# A nanobody against a helical face of a MazG-like domain

A tryptophan on a helix, flanked by two tyrosines on one side and a pair of glutamates on the other, marks this site on an NTP pyrophosphohydrolase MazG-like domain-containing protein from Campylobacterales. All structures and outcomes described here come from a model, and none has been measured.

Target sequence: MKNLNKLIELVAYKHKLDTKRANPKYYTDMKWILGAIISEVEEVKEEMKPNNKAHLEDELSDILWGWLTLVENLKNKGLVGSHKDIFSRGLKKYEERILPLKGTSEDHAIWKEVKAKQKEALEEERITRLKEDKDATNTLRVG

Starting nanobody: DVQLVESGGGLVQPGGSLRLSCAASESLRRRRNMAWYRQGPGEQRELVAVIFAFDELDYADSVKGRFTISRDNAKNMVYLLMSNLRPEDTAVYYCNRDEFGPWGQGTQVTVSS

Predicted complex (target, then binder):
């Protein structure tokens, strides 16, 4: 995890540089960043061949970098928390889906049931945040 | 590094049309973001049109409805079709994947009566 923390620091540094450029829009534009990720996925497809470990690792690292860049930009727009908040959300999601699996034909049903409950919990979280924001706004109006 | 060569500029009258071409040495075969820029005399280079890797398009307000960006990935070509040209469209036009990538020589478009 030491190297991943350094990559997170590095992407934050690059974001600061990108906001200073003469044409910063497409370096910090969400559609531009998503398009760059698509390009790296296509590069991985081209590098999946025998005796190509270094080039394949290089292209996989570019997908990671694209993801880190996307998250950094979304965070700076207030749309998500930190990279670590997303790691925590993902860990909780996949631990809950994977740990009850048994390697049997019943696994599809187990996964599907957990996924459905998690989607309900996400929606409940969204509604709770909207209610808290509404209550905070009403408090400001009274105060 | 991919080399980008712009062509198709020239002298046109107001209301005229031109099609600019951007040829790449390689790698444009992949789905990539591409953009056209222009730089008028004494001005900073400005973004004119974008084609994203997922084929959505975006345009500067000053050219919406008059310019169309497109690409042919099999030929490694990106195009800018300019219609209803105005004197304020006079500039050197550049294509690029990335503001840090090397800029080509560009292609001059001059709109004058």
């Amino acid at each position: 995890m030491k190297n991943l923390n350094k990559l997170i620091e590095l992407v934050a540094y690059k974001h600061k540089l990108d906001t200073k450029r003469a044409n910063p829009k497409y370096y910090t534009d969400m559609k531009w960043i998503l398009g760059a990720i698509i390009s790296e996925v296509e590069e991985v497809k081209e590098e999946m061949k025998p005796n190509n470990k270094a080039h394949l690792e290089d292209e996989l690292s570019d997908i990671l970098w694209g993801w880190l860049t996307l998250v950094e930009n979304l965070k700076n727009k207030g749309l998500v928390g930190s990279h670590k908040d997303i790691f925590s959300r993902g860990l909780k999601k996949y631990e809950e889906r994977i740990l009850p699996l048994k390697g049997t034909s019943e696994d599809h049903a187990i996964w599907k049931e957990v996924k459905a409950k998690q989607k309900e919990a996400l929606e409940e979280e969204r509604i709770t945040r909207l209610k808290e924001d509404k209550d905070a706004t009403n408090t400001l109006r009274v105060g | 590094d991919v080399q980008l060569v712009e062509s198709g500029g020239g002298l046109v009258q107001p209301g005229g049309s031109l099609r600019l071409s951007c040829a790449a040495s390689e790698s444009l075969r992949r789905r990539r973001n591409m953009a056209w820029y222009r730089q008028g005399p004494g001005e900073q280079r400005e973004l004119v049109a974008v084609i994203f890797a997922f084929d959505e398009l975006d345009y500067a307000d000053s050219v919406k409805g008059r310019f169309t960006i497109s690409r042919d990935n099999a030929k490694n070509m990106v195009y800018l079709l300019m219609s209803n040209l105005r004197p304020e469209d006079t500039a050197v036009y550049y294509c690029n994947r990335d503001e840090f990538g090397p800029w080509g020589q560009g292609t001059q478009v001059t709109v004058s009566s």

Numbering is sequential along each chain and follows no antibody scheme. At the outset, the binder's Asn33, Ala35, Val50 and Phe52 surround the target's Trp32. CDR1 arginines pair with the target's Glu42, Glu43 and Glu46, while CDR3 and the framework reach its Tyr26 and Tyr27. Each round edits the binder and is compared with the working design, the best one so far.

## The CDR2 and CDR3 flanks

The first round puts tryptophan in place of Phe54 and methionine in place of Glu99, for a predicted gain. In CDR2, Trp54 keeps the contacts with the target's Lys31, Leu34 and Ile38 but drops Gly35. In CDR3, Met99 gives up hydrogen bonds to the target's Asn23 and Tyr27, stays against Tyr26 and Tyr27, and adds Trp32. The binder's Phe100 also reaches the target's Lys14. Both new side chains plausibly suit their greasy surroundings, though neither can be credited alone. Both enter the working design.

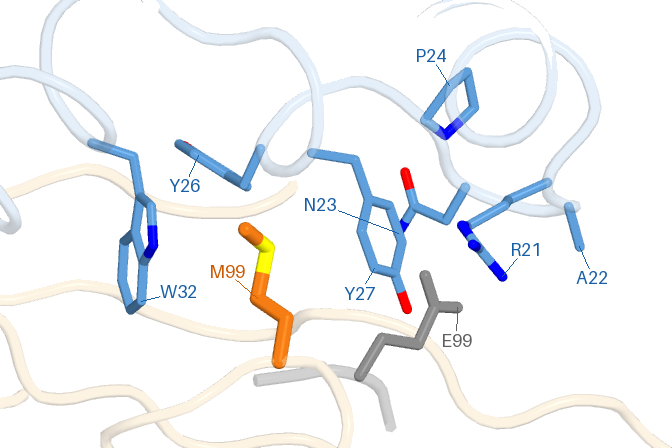
Methionine in place of Glu99 near the target's Asn23, Tyr26, Tyr27 and Trp32, with the old side chain gray, the new one orange and target residues blue. Only one of the repeated predictions is pictured each time, with dashes for its possible hydrogen bonds; the discussion ignores those that don't recur across predictions.

With leucine in place of Asp58 in CDR2, predicted affinity falls. The aspartate paired with the target's Lys25 at the start, but by now has no lasting contact, and leucine makes none. Phe100 slips off the target's Lys14, yet nothing local explains the result.

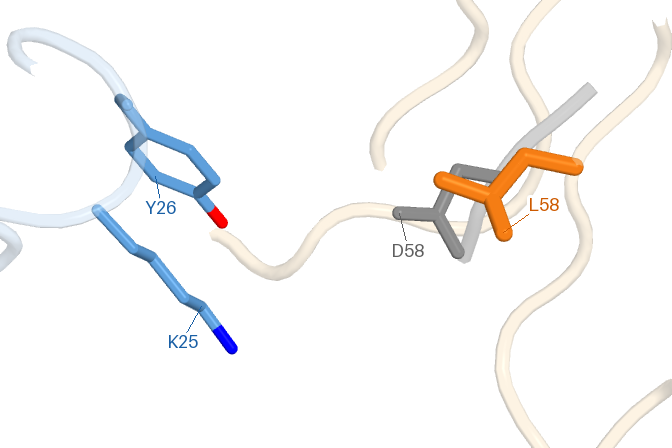
Leucine in place of Asp58, with the target's Lys25 and Tyr26.

## The helix around Trp32

Alanine in place of Asn33, together with tyrosine in place of Phe100, brings a large predicted loss. The model can no longer place the binder reliably. Asn33, in CDR1, had hydrogen-bonded to the backbone of the target's Trp32 and rested against Trp32 and Gly35, while Phe100 lay on the target's Lys14, Arg21 and Tyr27. Alanine's side chain cannot make that bond, but the added hydroxyl at 100 may also matter.

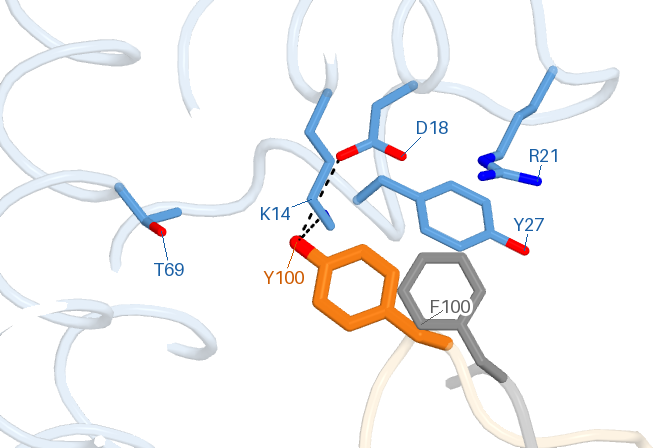
Tyrosine in place of Phe100, with the target's Lys14, Arg21 and Tyr27.

The next round sets valine in place of Arg31 and isoleucine in place of Asp58, and predicted affinity falls sharply. No dependable pose remains. The binder's Arg31 had touched the target's Ile38 and formed a salt bridge with Glu42, which valine cannot do. Since leucine at 58 was already unfavorable, both edits may contribute.

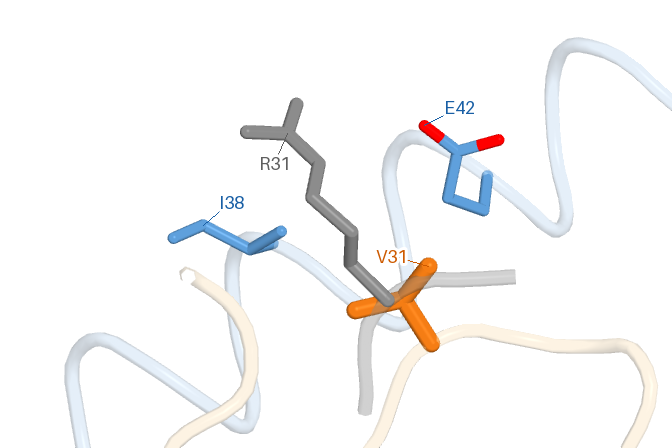
Valine in place of Arg31, with the target's Ile38 and Glu42.

Aspartate in place of Asn33 and leucine in place of Phe52 give a large predicted loss, leaving the binding mode uncertain. Aspartate has asparagine's shape but lacks its hydrogen-bond donor. Leucine removes the CDR2 ring that covered the target's Lys31 and Trp32. Either could unsettle the center of the interface.

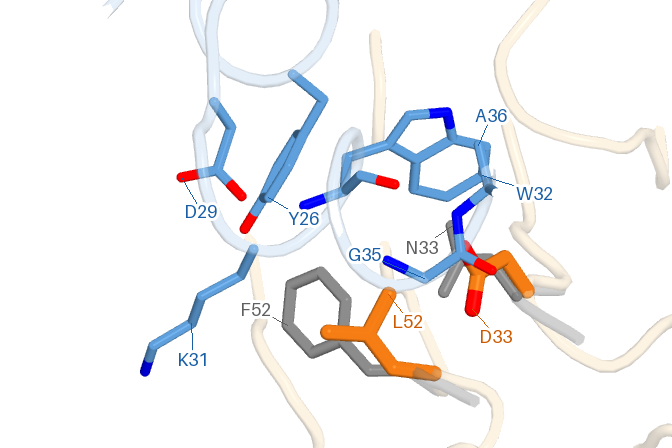
Leucine in place of Phe52 and aspartate in place of Asn33, laid onto the earlier design's pose, with the target's Lys31, Trp32 and Gly35.

Predicted affinity drops steeply with leucine in place of Arg32 and aspartate in place of Phe52. The binder's Arg32 had touched the target's Ser39 and paired with Glu43. That charge disappears, and an acid replaces the ring beside the target's Trp32, probably a poor match. Without a trustworthy pose, the new contacts cannot be read.

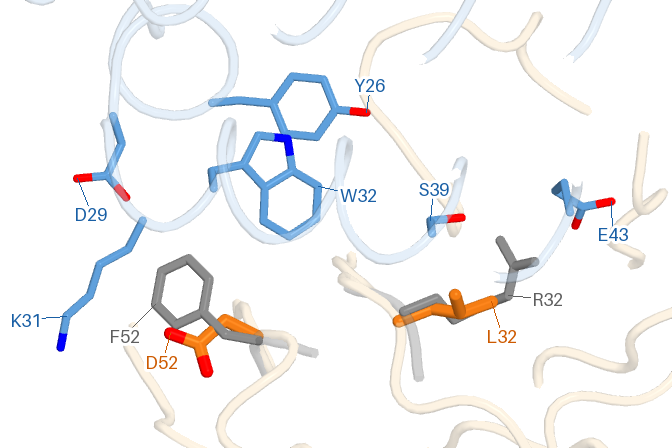
Aspartate in place of Phe52 and leucine in place of Arg32, with the target's Lys31, Trp32, Ser39 and Glu43.

## The hydrophobic patches and the acidic edge

A large predicted loss follows arginine in place of Trp54 and serine in place of Arg97. The model finds no convincing complex. Arg97, in CDR3, had only grazed the target's Trp32 and Glu43, so suspicion falls more on Arg54, which would bring positive charge to the target's Lys31 and nonpolar Leu34 and Ile38.

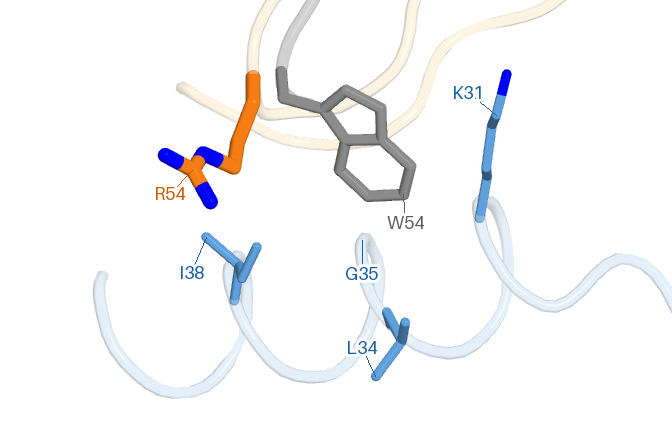
Arginine in place of Trp54, with the target's Lys31, Leu34 and Ile38.

With asparagine in place of Trp54 and glutamate in place of Met99, predicted affinity falls a long way and the pose becomes unreliable. Glutamate at 99 was compatible with the starting interface, which suggests that small, polar asparagine covers the target's Leu34 and Ile38 poorly.

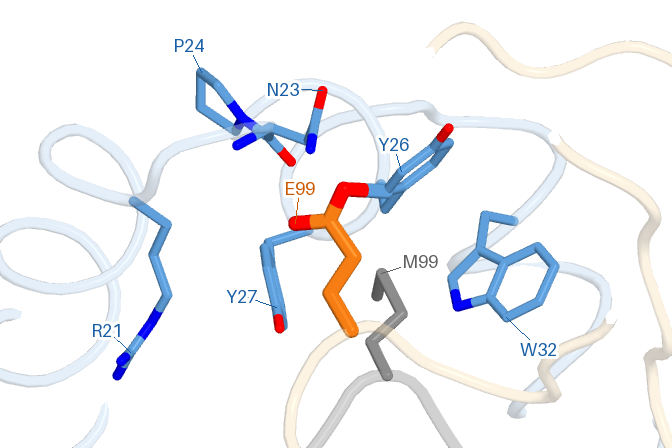
Glutamate in place of Met99, with the target's Asn23, Tyr26, Tyr27 and Trp32.

Proline in place of Arg29 and methionine in place of Phe100 yield a predicted gain. Arg29, in CDR1, had no stable partner, whereas Pro29 lies against the target's Glu42 and Glu43. Met100 only brushes the target's Lys14, Arg21 and Tyr27, and the binder's Arg30 loses its contact with Glu42 and its salt bridges to Glu43 and Glu46. Proline may steady the loop enough to compensate, but the edits are not tested separately. Both are carried forward.

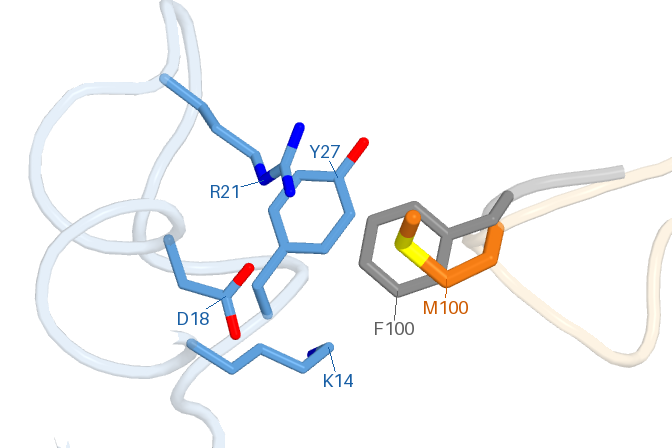
Methionine in place of Phe100, with the target's Lys14, Arg21 and Tyr27.

## Around the target's Gly35 and the aromatic rings

Phenylalanine in place of Ala53 causes a large predicted loss. This CDR2 alanine sits against the target's Gly35 and Ile38. Glycine lets a partner come close to the helix backbone, so a ring probably lacks room, and the model settles on no clear pose.

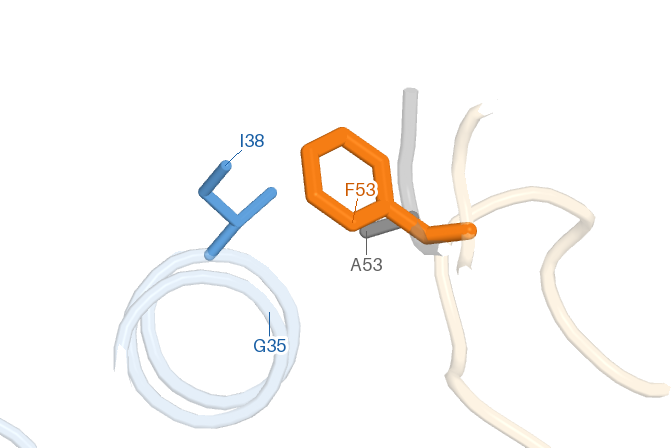
Phenylalanine in place of Ala53, with the target's Gly35 and Ile38.

When serine goes in place of both Arg31 and Asn33, predicted affinity falls heavily. The binder's placement is again uncertain. Arg31 by now touches only the target's Ile38, while Asn33 still bonds to the Trp32 backbone. Serine may be too short for either role.

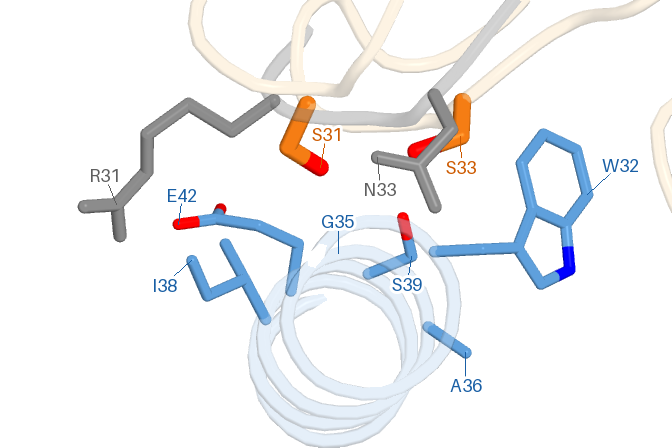
Serines in place of Arg31 and Asn33, with the target's Trp32, Gly35, Ile38 and Glu42.

Tyrosine in place of Ala53 lowers predicted affinity. It still meets the target's Gly35 and Ile38, but its neighbors rearrange. The binder's Pro29 leaves Glu42 and Glu43, and its Arg31 leaves Ile38. Meanwhile its Arg32, Phe52 and Trp54 pick up the target's Glu43, Asp29 and Gly35, respectively. This again suggests crowding, though the contacts do not reveal why tyrosine costs less than phenylalanine.

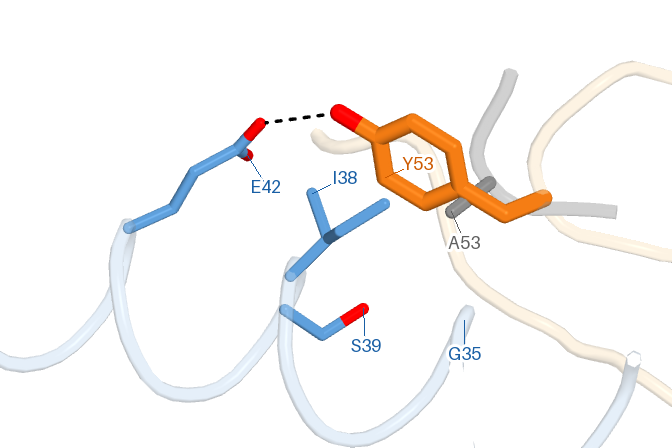
Tyrosine in place of Ala53, with the target's Gly35, Ile38 and Glu42.

Glycine in place of Met99 is a predicted loss. Packing against the target's Tyr26 and Tyr27 gives way to a backbone hydrogen bond with Tyr27, apparently a poor exchange for a side chain covering the rings.

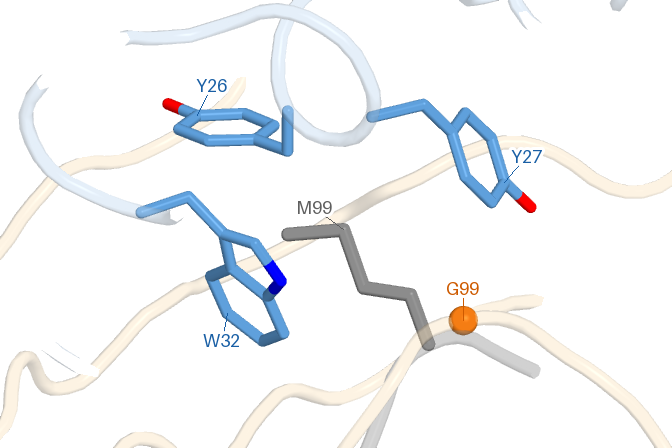
Glycine in place of Met99, with the target's Tyr26, Tyr27 and Trp32.

Predicted affinity plunges with histidine in place of Ala35. The alanine, in CDR1, lies directly against the target's Trp32. No reliable pose emerges, perhaps because a larger, polar ring takes the space that the tryptophan needs.

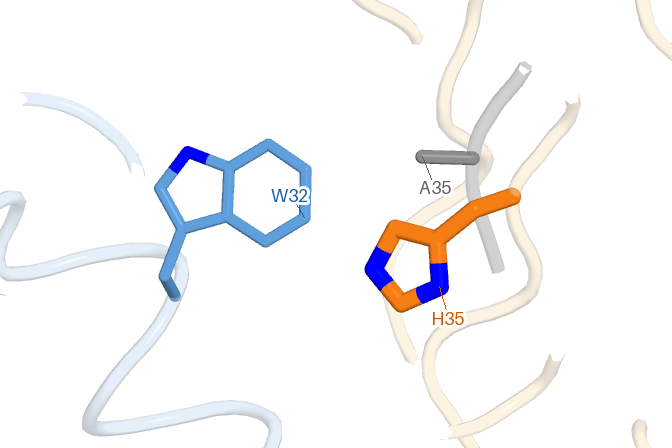
Histidine in place of Ala35, with the target's Trp32.

For lysine in place of Asn33, the predicted loss is large, and the model cannot dock the binder with confidence. This edit isolates position 33. Lysine can donate hydrogen bonds, but is probably too long and charged for the spot between the target's Trp32 and Gly35.

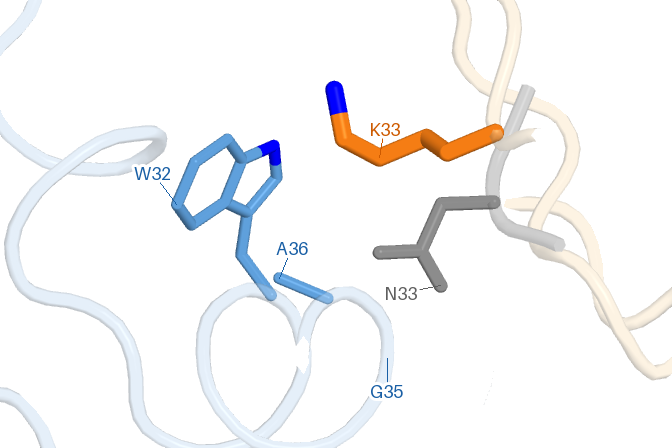
Lysine in place of Asn33, with the target's Trp32, Gly35 and Ala36.

## The rim of the Trp32 contact

Aspartate in place of Arg97 leaves predicted affinity about level, and is not kept. A faint contact with the target's Trp32 persists, while one with Glu43 goes. Tolerance of a charge reversal suggests a peripheral position, and strengthens the earlier suspicion of Arg54.

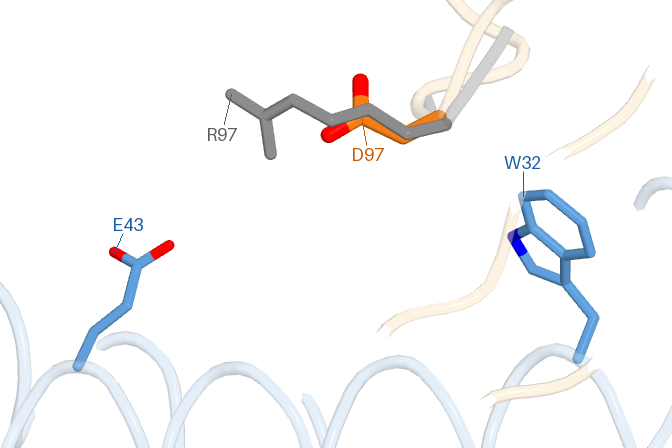
Aspartate in place of Arg97, with the target's Trp32 and Glu43.

Leucine in place of Asn33, combined with glutamine in place of Glu56, produces a large predicted loss. The complex is left poorly defined. Leucine approximates asparagine's size but cannot bond to the target's Trp32 backbone through its side chain. In CDR2, glutamine removes the charge that paired with the target's Lys31. Their shares are unresolved.

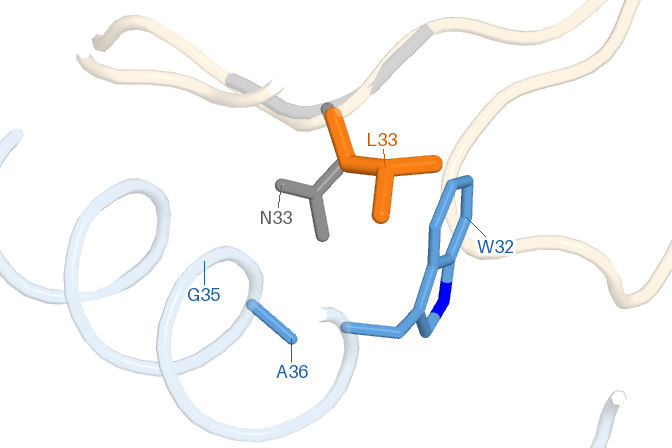
Leucine in place of Asn33, laid onto the earlier design's pose, with the target's Trp32, Gly35 and Ala36.

With tyrosine in place of Phe52, predicted affinity rises. The ring still lies on the target's Lys31 and Trp32, and a hydrogen bond to the target's Asp29 appears. The hydroxyl probably adds a polar link at no cost in packing, and the edit is kept.

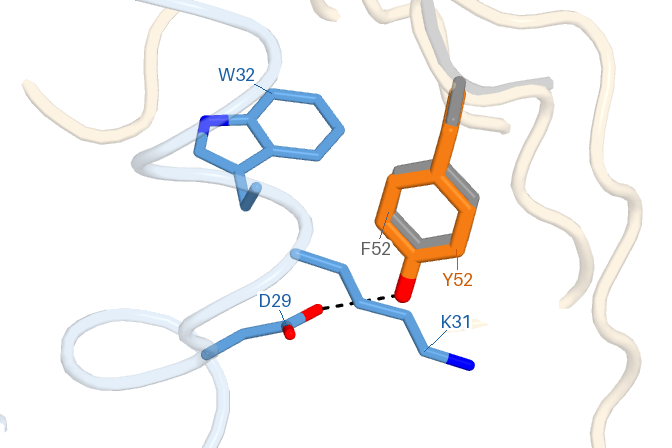
Tyrosine in place of Phe52, with the target's Asp29, Lys31 and Trp32.

## The complete interface

The best design carries Pro29, Tyr52, Trp54, Met99 and Met100. It shows a large predicted gain over the start and a confidently modelled interface.

Final nanobody: DVQLVESGGGLVQPGGSLRLSCAASESLPRRRNMAWYRQGPGEQRELVAVIYAWDELDYADSVKGRFTISRDNAKNMVYLLMSNLRPEDTAVYYCNRDMMGPWGQGTQVTVSS

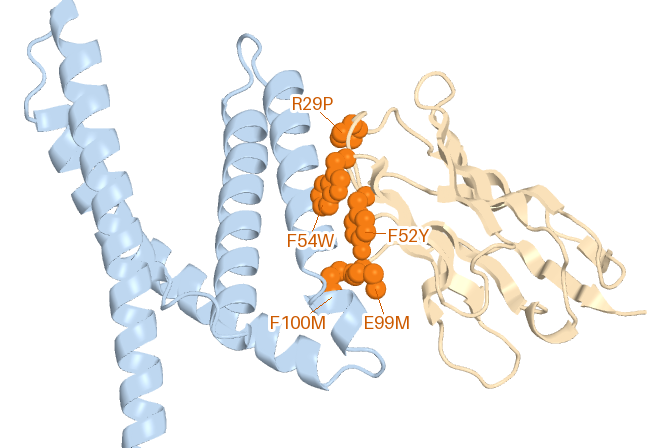
The whole final complex, with the target pale blue, the binder pale orange and side chains that differ from the start as orange spheres.

The predictions favor a close fit around the target's Trp32 and Gly35. On the binder, this means asparagine at 33 for the backbone hydrogen bond, small alanines at 35 and 53, and tyrosine at 52 to cover Trp32 while reaching Asp29. Beside these, they favor a large aromatic at 54 over the target's Leu34 and Ile38, and methionine at 99 against its Tyr26 and Tyr27. The unedited Val50 contacts Trp32, and framework Tyr37 and Leu47 support Tyr26.

At the edges, the final model pairs the binder's Arg31 with the target's Glu42 and its Glu56 with Lys31, though neither is tested alone. Pro29 and Met100 are favored as a pair, and position 97 appears permissive. The predictions argue against bulk at 35 or 53, replacing Asn33, glycine at 99 and leucine at 58. Less directly, they disfavor removing the rings at 52 and 54.